Nanobody mutations against a PRC-barrel domain-containing protein from Eubacteriales

Target: MTRFSRLRQKEVVNIMDGARLGVVCDLVIDESCGKICAIVVPGQLRFSVFFKGERDTVIPWQNIRKIGEDVVLVEADIGGIPNYRD

Starting nanobody, numbered sequentially along the chain: QVQLVESGGGLVQAGGSLRLSCAASGSIFRILLMGWYRQAPGKQRELVAAIVGGSDLLYADSVKGRFTLSRDNAKNTVYLQMNSLKPEDTAVYYCNVASGNNYWGQGTQVTVSS

Predicted starting complex, target first:
């Protein structure tokens, strides 16, 4: 059990490569049932964040591997293959 | 800039043990994750064990109970004690430090013979 205020203090780290993605800033909620569908991490103004549409990175809840005391580990498939070019 | 020095790999018989170490030096701002990944030939790199944030330990299911990760915070060093080794543990083991940037070691070969 955790409060959103505590969740917002945690760094999000991609387990696939150890990359820091940022800090949780928002949630995506299915308002018809109150279910949390995703966490939102603020993006930087880069072309790779731009390809994810908006400024923010949306990580589906099912991709969260572990919520720790000060880090949230996620499985983020950045390009499907280990390819950080561009 | 961060430099990673790995040691402790080698050849061992099944059921044996090895201890890996990884020392991080340089301008380390804030360690978000420090631990070990491995990659067997023809397979994707996978997380083995890591210290996440200040104190959270994470192990791959395949190594739980056999591998123990520990840390010396004064030296920014992590150790991976690998017990009851199996041939499927054969891989190149890479140290990783996530802080502001993501740093990888050169890798150390672990080979477990049956």
């Amino acid at each position: 059990m955790t409060r959103f205020s505590r969740l917002r203090q945690k760094e999000v780290v991609n387990i696939m490569d150890g990359a820091r993605l940022g800090v949780v800033c928002d949630l995506v909620i299915d308002e018809s049932c109150g279910k949390i569908c995703a966490i939102v991490v603020p993006g930087q103004l880069r072309f790779s964040v731009f390809f994810k549409g908006e400024r923010d990175t949306v990580i589906p809840w099912q991709n969260i591997r572990k919520i720790g005391e000060d880090v949230v580990l996620v499985e983020a498939d950045i390009g499907g293959i280990p390819n950080y070019r561009d | 800039q961060v430099q990673l020095v790995e040691s402790g790999g080698g050849l061992v018989q099944a059921g044996g043990s090895l201890r890996l170490s990884c020392a991080a030096s340089g301008s380390i701002f804030r360690i978000l994750l420090m631990g070990w990944y491995r990659q067997a030939p023809g397979k994707q790199r996978e997380l083995v064990a890591a210290i996440v944030g200040g104190s959270d330990l994470l192990y791959a299911d395949s190594v739980k109970g056999r591998f123990t990760l520990s840390r010396d915070n004064a030296k920014n060093t992590v150790y991976l004690q690998m017990n009851s080794l199996k041939p499927e543990d054969t891989a190149v083991y890479y140290c990783n430090v996530a802080s502001g940037n993501n740093y990888w070691g050169q890798g150390t070969q672990v080979t477990v013979s049956s």

All structures and binding effects here are computed rather than measured, and may be mistaken.

1. Does D to R at position 56, in CDR2, reduce binding to the target? Yes, it is predicted to. In the reference, initially the starting nanobody, D56 rests against target K66. The mutant has no reliable pose, perhaps because arginine puts a positive charge beside that lysine. D56 stays.

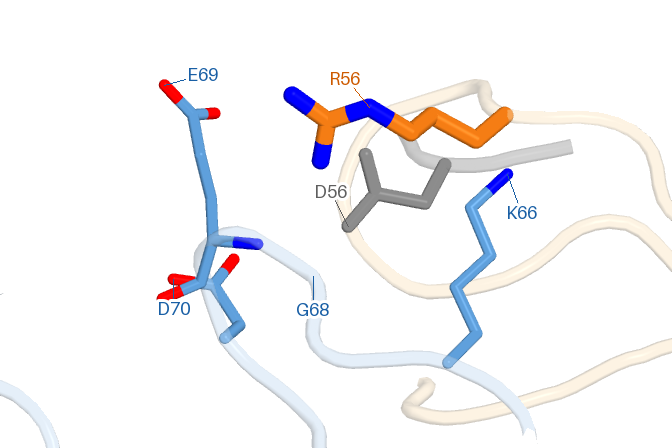
D to R at position 56 near target K66, G68, E69 and D70, with the old side chain gray, the new one orange and target residues blue. Dashes in these pictures mark polar contacts in a single prediction; some don't hold up in repeat predictions, and the text doesn't count them.

2. Is L to F at position 33, in CDR1, favourable or unfavourable for binding? Unfavourable, by prediction. L33 only grazes target V13 and L73. With the larger ring, the model cannot place the binder confidently, so no contacts explain the loss. The mutation is dropped.

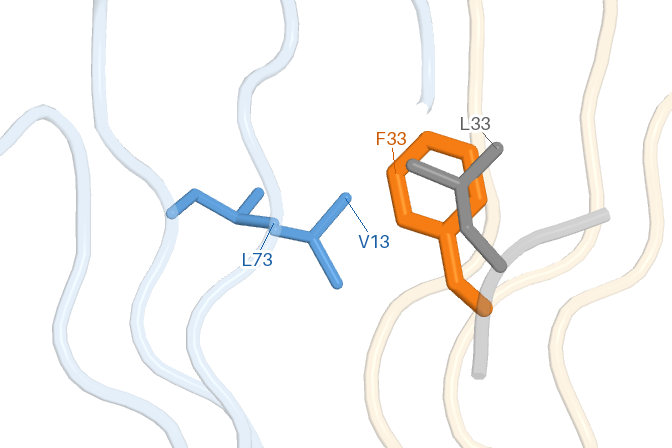
L to F at position 33, with target V13 and L73.

3. If only improvements are worth keeping, does L to I at position 58 with A to F at position 98 qualify? It doesn't; predicted binding goes down. L58 in CDR2 lies against target I15, and A98 in CDR3 skims target G18. The mutant's pose is uncertain, and neither mutation can be blamed individually. Both are discarded.

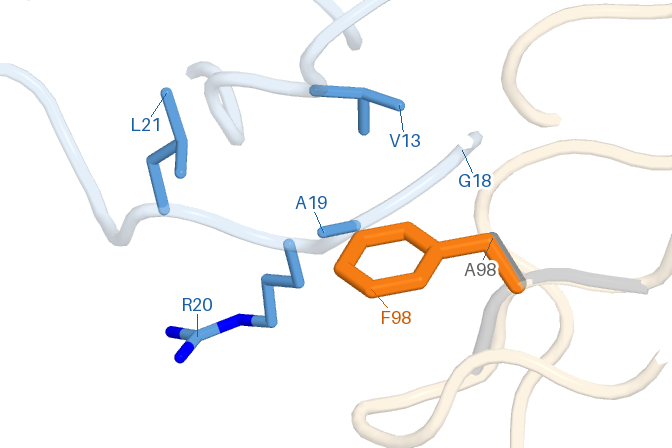
A to F at position 98, laid onto the reference pose, with target V13, G18, A19, R20 and L21.

4. Should the mutant with G to N at position 54 and S to E at position 99 bind worse than the reference? No, it should bind about the same. In CDR2, N54 hydrogen-bonds to target D70, where glycine had no lasting contact. In CDR3, E99 loses serine's faint touch on target R20, despite its complementary charge. Neither is kept.

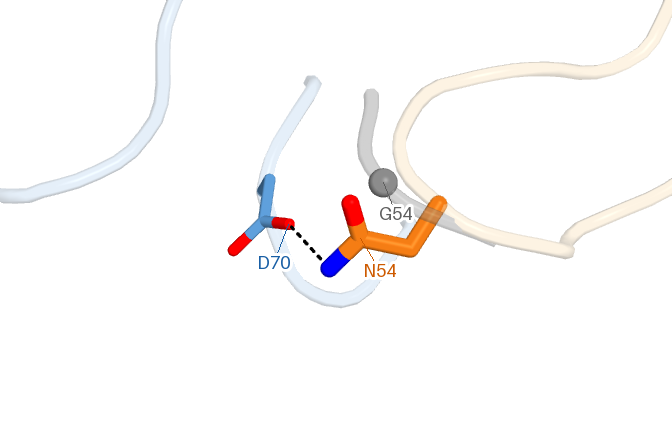
G to N at position 54, with target D70.

5. Does Y to F at position 59, in CDR2, reduce binding? No, predicted binding holds. Y59 has no consistent target contact and F59 only brushes target R65, so the hydroxyl seems to matter little. The reference is unchanged.

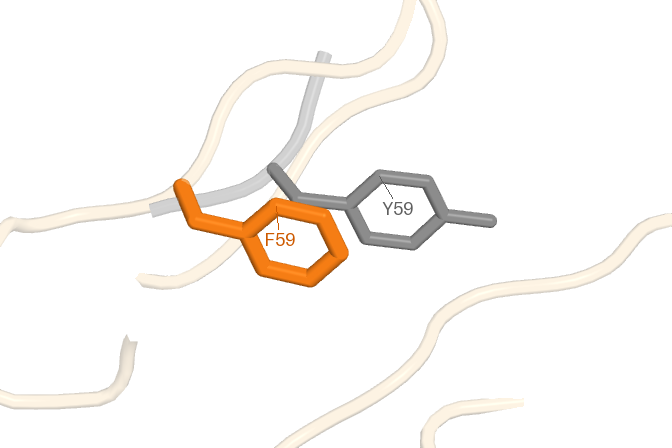
Y to F at position 59, with no target residue close enough to draw.

6. Is R to Q at position 30 with L to M at position 32 favourable or unfavourable? The prediction for this CDR1 pair is unfavourable. R30 forms a salt bridge with target E11, while L32 nestles against target E11, V13 and R20. Glutamine cannot supply the charge, but the mutant has no dependable pose and the two effects are entangled. Both are rejected.

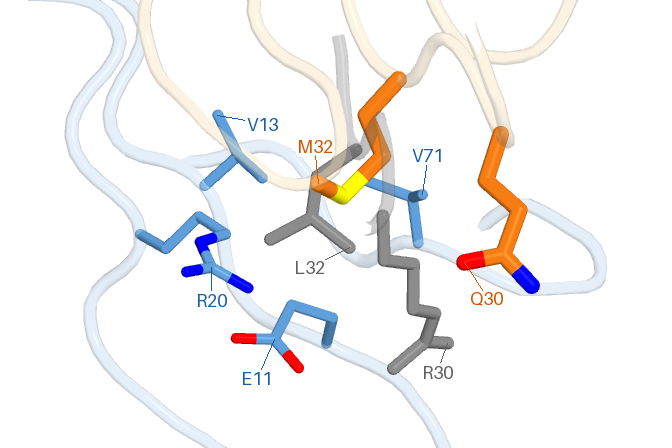
R to Q at position 30 and L to M at position 32, with target E11, V13, R20 and V71.

7. Does S to Y at position 55, in CDR2, qualify as an improvement? It doesn't; computed binding is flat. S55 makes no sustained contact, and even the much larger tyrosine only grazes target E69, probably burying little surface. S55 stays.

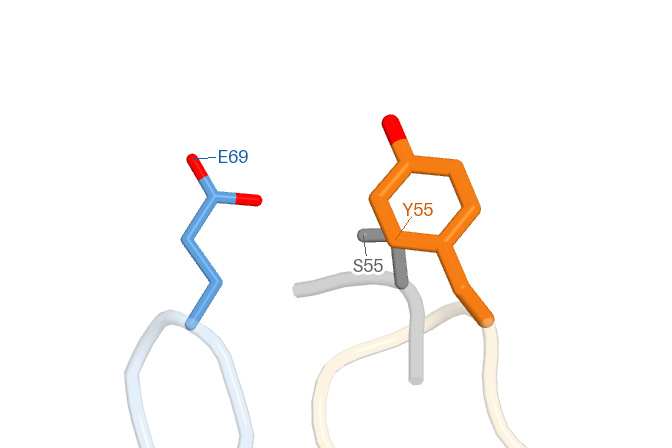
S to Y at position 55, with target E69.

8. Should L to D at position 57, in CDR2, bind worse than the reference? No, about the same is expected. Both side chains only skim target K66, so the acid gains no salt bridge. Elsewhere, binder L33 meets target L73, binder V52 meets target K66, and binder N102 hydrogen-bonds to the target's G18 backbone, without net benefit. L57 stays.

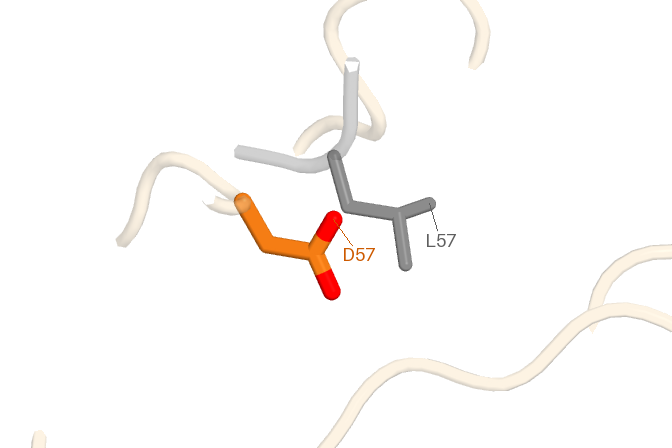
L to D at position 57, with no target residue close enough to draw.

9. Does L to M at position 32, on its own, reduce binding? Yes, in the prediction it does. The binder again lacks a reliable pose, this time with R30 intact. Branched leucine may fit among target E11, V13 and R20 better than flexible methionine. L32 stays, and the separate effect of glutamine at position 30 remains unknown.

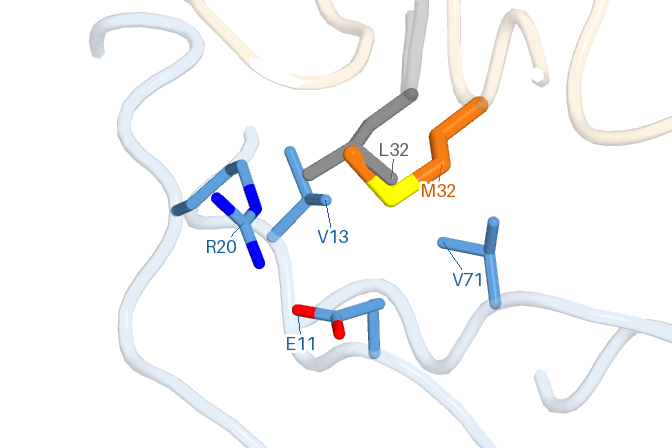
L to M at position 32, with target E11, V13, R20 and V71.

10. Is A to T at position 98, in CDR3, favourable or unfavourable? Favourable, as modelled. Alanine hardly reaches target G18, whereas threonine hydrogen-bonds to its backbone and presses against target V13 and R20. A compact side chain bearing both a hydroxyl and a methyl seems to suit this partly polar spot. This mutant becomes the reference.

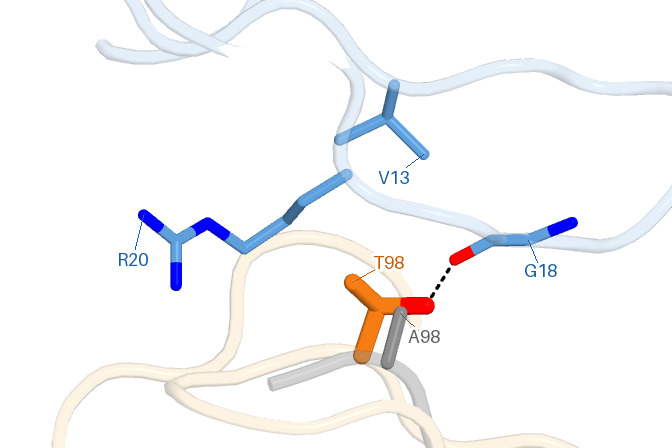
A to T at position 98, with target V13, G18 and R20.

11. Does N to D at position 102, in CDR3, earn a place as an improvement? It doesn't; predicted binding falls. N102 hydrogen-bonds to the backbone of target D17 and lies against target G18. Aspartate lacks the amide donor and brings negative charge near D17, either of which could explain why no convincing pose emerges. N102 stays.

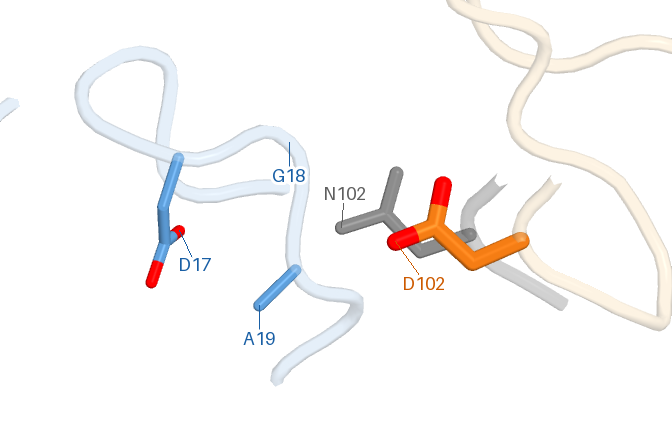
N to D at position 102, with target D17, G18 and A19.

12. With T98 now present, should L to F at position 33 bind worse than the reference? No, it should bind about equally. The ring turns marginal contacts into packing against target V13, G18 and L73, but binder L32 loses target V13 and binder N102 stops packing against target G18. Gains and losses may cancel. The contrast with mutant 2 suggests that the surrounding sequence matters. L33 stays.

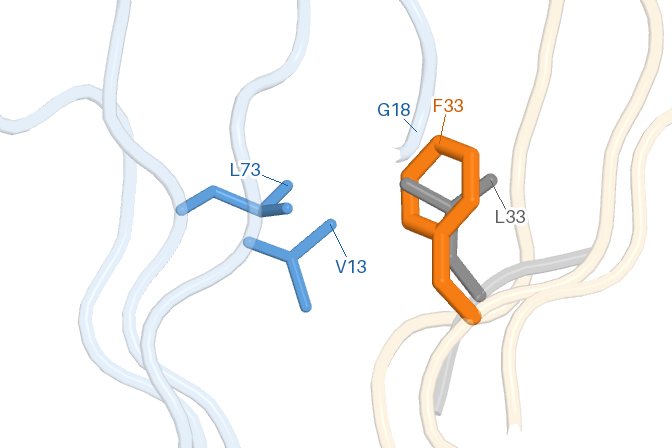
L to F at position 33, with target V13, G18 and L73.

13. Does G to Y at position 100, in CDR3, reduce binding? No, it holds in the model. Both residues hydrogen-bond to target R20 through their own backbone, which needs no particular side chain. Added packing of binder L33 on target L73 and binder T98 on target G18 brings no clear gain. G100 stays.

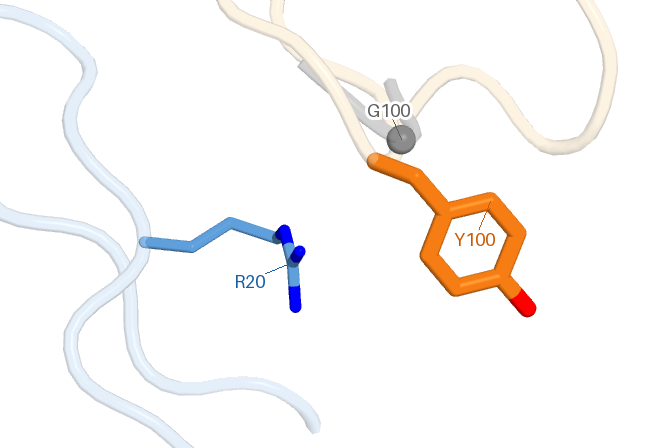
G to Y at position 100, with target R20.

14. Is L to Y at position 58, in CDR2, favourable or unfavourable? It is predicted to be favourable. Tyrosine keeps leucine's contact with target I15 and also reaches target L73, plausibly covering more hydrophobic surface. Binder L33 also meets L73, and binder D56 settles against target G68 and hydrogen-bonds to the target's E69 backbone, although binder G100 loses its bond to target R20. This is the new reference, carrying Y58 and T98.

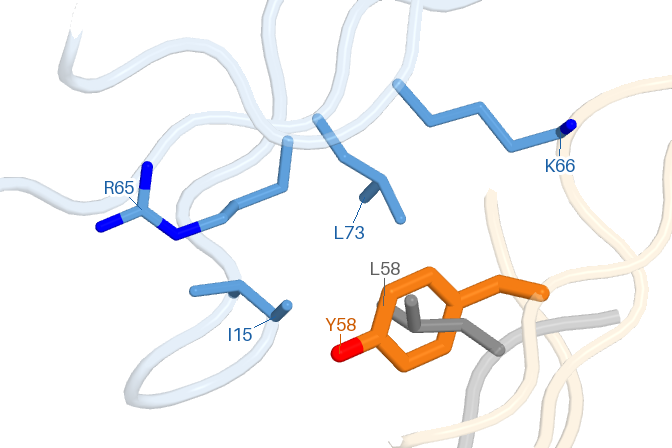
L to Y at position 58, with target I15, R65, K66 and L73.

15. Does T to M at position 98 qualify as an improvement? It doesn't; predicted binding drops sharply. Methionine lies against target V13, G18 and R20 but gives up threonine's hydrogen bond to G18. Binder L32 loses its packing on target E11, V13 and R20, suggesting that the longer side chain crowds it out. A new salt bridge from binder R30 to target D70 and hydrogen bonds from binder G100 and N102 do not compensate. T98 stays.

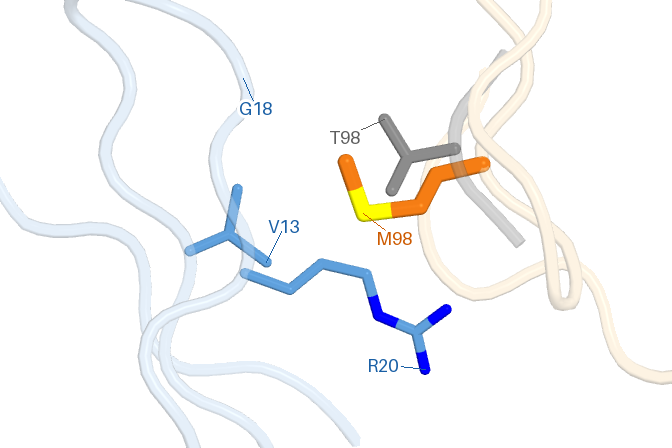
T to M at position 98, with target V13, G18 and R20.

16. Should G to P at position 53, in CDR2, bind worse than the reference? Yes, it is expected to. Proline packs against target D70 and V71, which glycine only brushes, and binder T98 gains target V13. However, binder L33, V52 and D56 lose their packing on target L73, V71 and G68, respectively. The rigid ring may distort the loop. G53 stays.

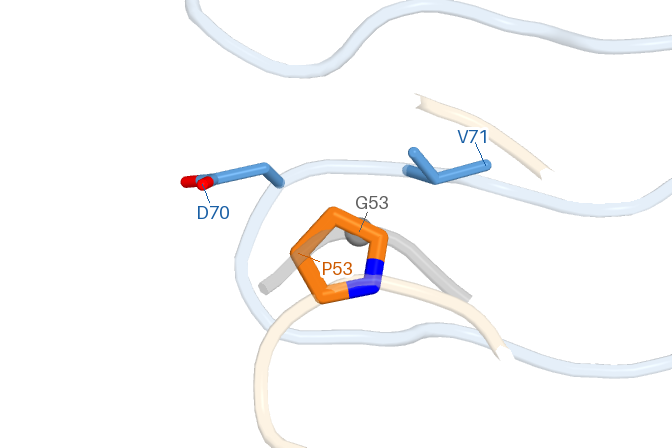
G to P at position 53, with target D70 and V71.

17. Does V to F at position 52 with G to R at position 54, both in CDR2, reduce binding? No, it increases predicted binding. F52 keeps valine's contacts with target V71 and L73 and extends to target K66 and G68. Where glycine scarcely met target D70, R54 adds packing, a salt bridge and a hydrogen bond from its own backbone. Binder L33 loses target L73, and binder Y58 loses target I15. Broader coverage and charge pairing may both help, but neither mutation is tested alone. Both enter the reference.

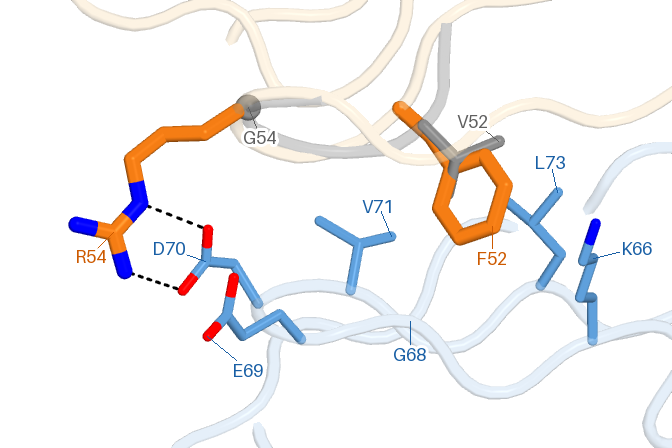
V to F at position 52 and G to R at position 54, with target K66, G68, E69, D70, V71 and L73.

18. Is S to T at position 99, in CDR3, favourable or unfavourable? Neither; the prediction looks neutral. S99 has no persistent contact, and the added methyl gives only a faint touch on target R20. S99 stays.

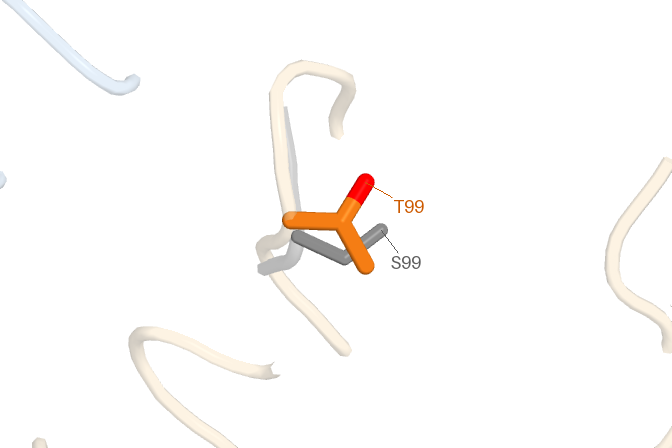
S to T at position 99, with no target residue close enough to draw.

The best design is mutant 17, carrying F52, R54, Y58 and T98. It is predicted to bind far better than the starting nanobody, with moderate confidence in the modelled interface.

Its sequence: QVQLVESGGGLVQAGGSLRLSCAASGSIFRILLMGWYRQAPGKQRELVAAIFGRSDLYYADSVKGRFTLSRDNAKNTVYLQMNSLKPEDTAVYYCNVTSGNNYWGQGTQVTVSS

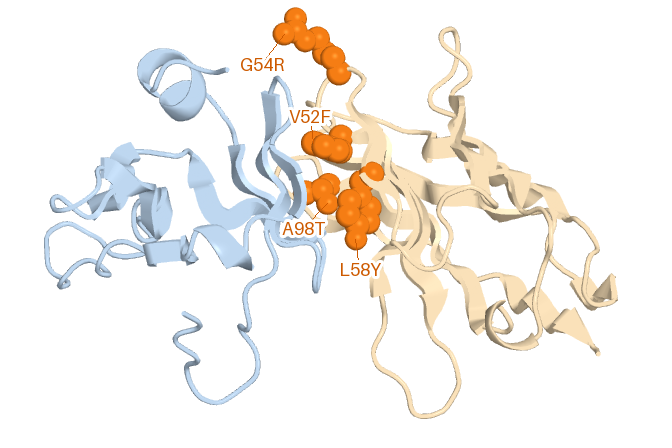
The final complex, with the target pale blue, the binder pale orange and side chains that differ from the start as orange spheres.

The predictions favour a binder that covers the target's hydrophobic V13, I15, V71 and L73 while pairing with nearby acids and backbone groups. In CDR2, they favour aromatic Y58 against target L73, and aromatic F52 over target V71 and L73 together with positive R54 at target D70. Binder D56 and the L57 backbone add hydrogen bonds near target E69 and K66. In CDR1, branched L32 sits on target V13 and R20, while R30 pairs with target E11. In CDR3, small, polar T98 and neutral N102 bond to the target backbone at G18 and D17. Framework Y37 and L47, never varied, cover target I15.

The predictions disfavour methionine at binder positions 32 and 98, proline at 53, positive charge at 56 and negative charge at 102. The substitutions tried at 33, 55, 57, 59, 99 and 100 offer no predicted gain, and extra contacts are a poor guide when neighbouring residues lose their own.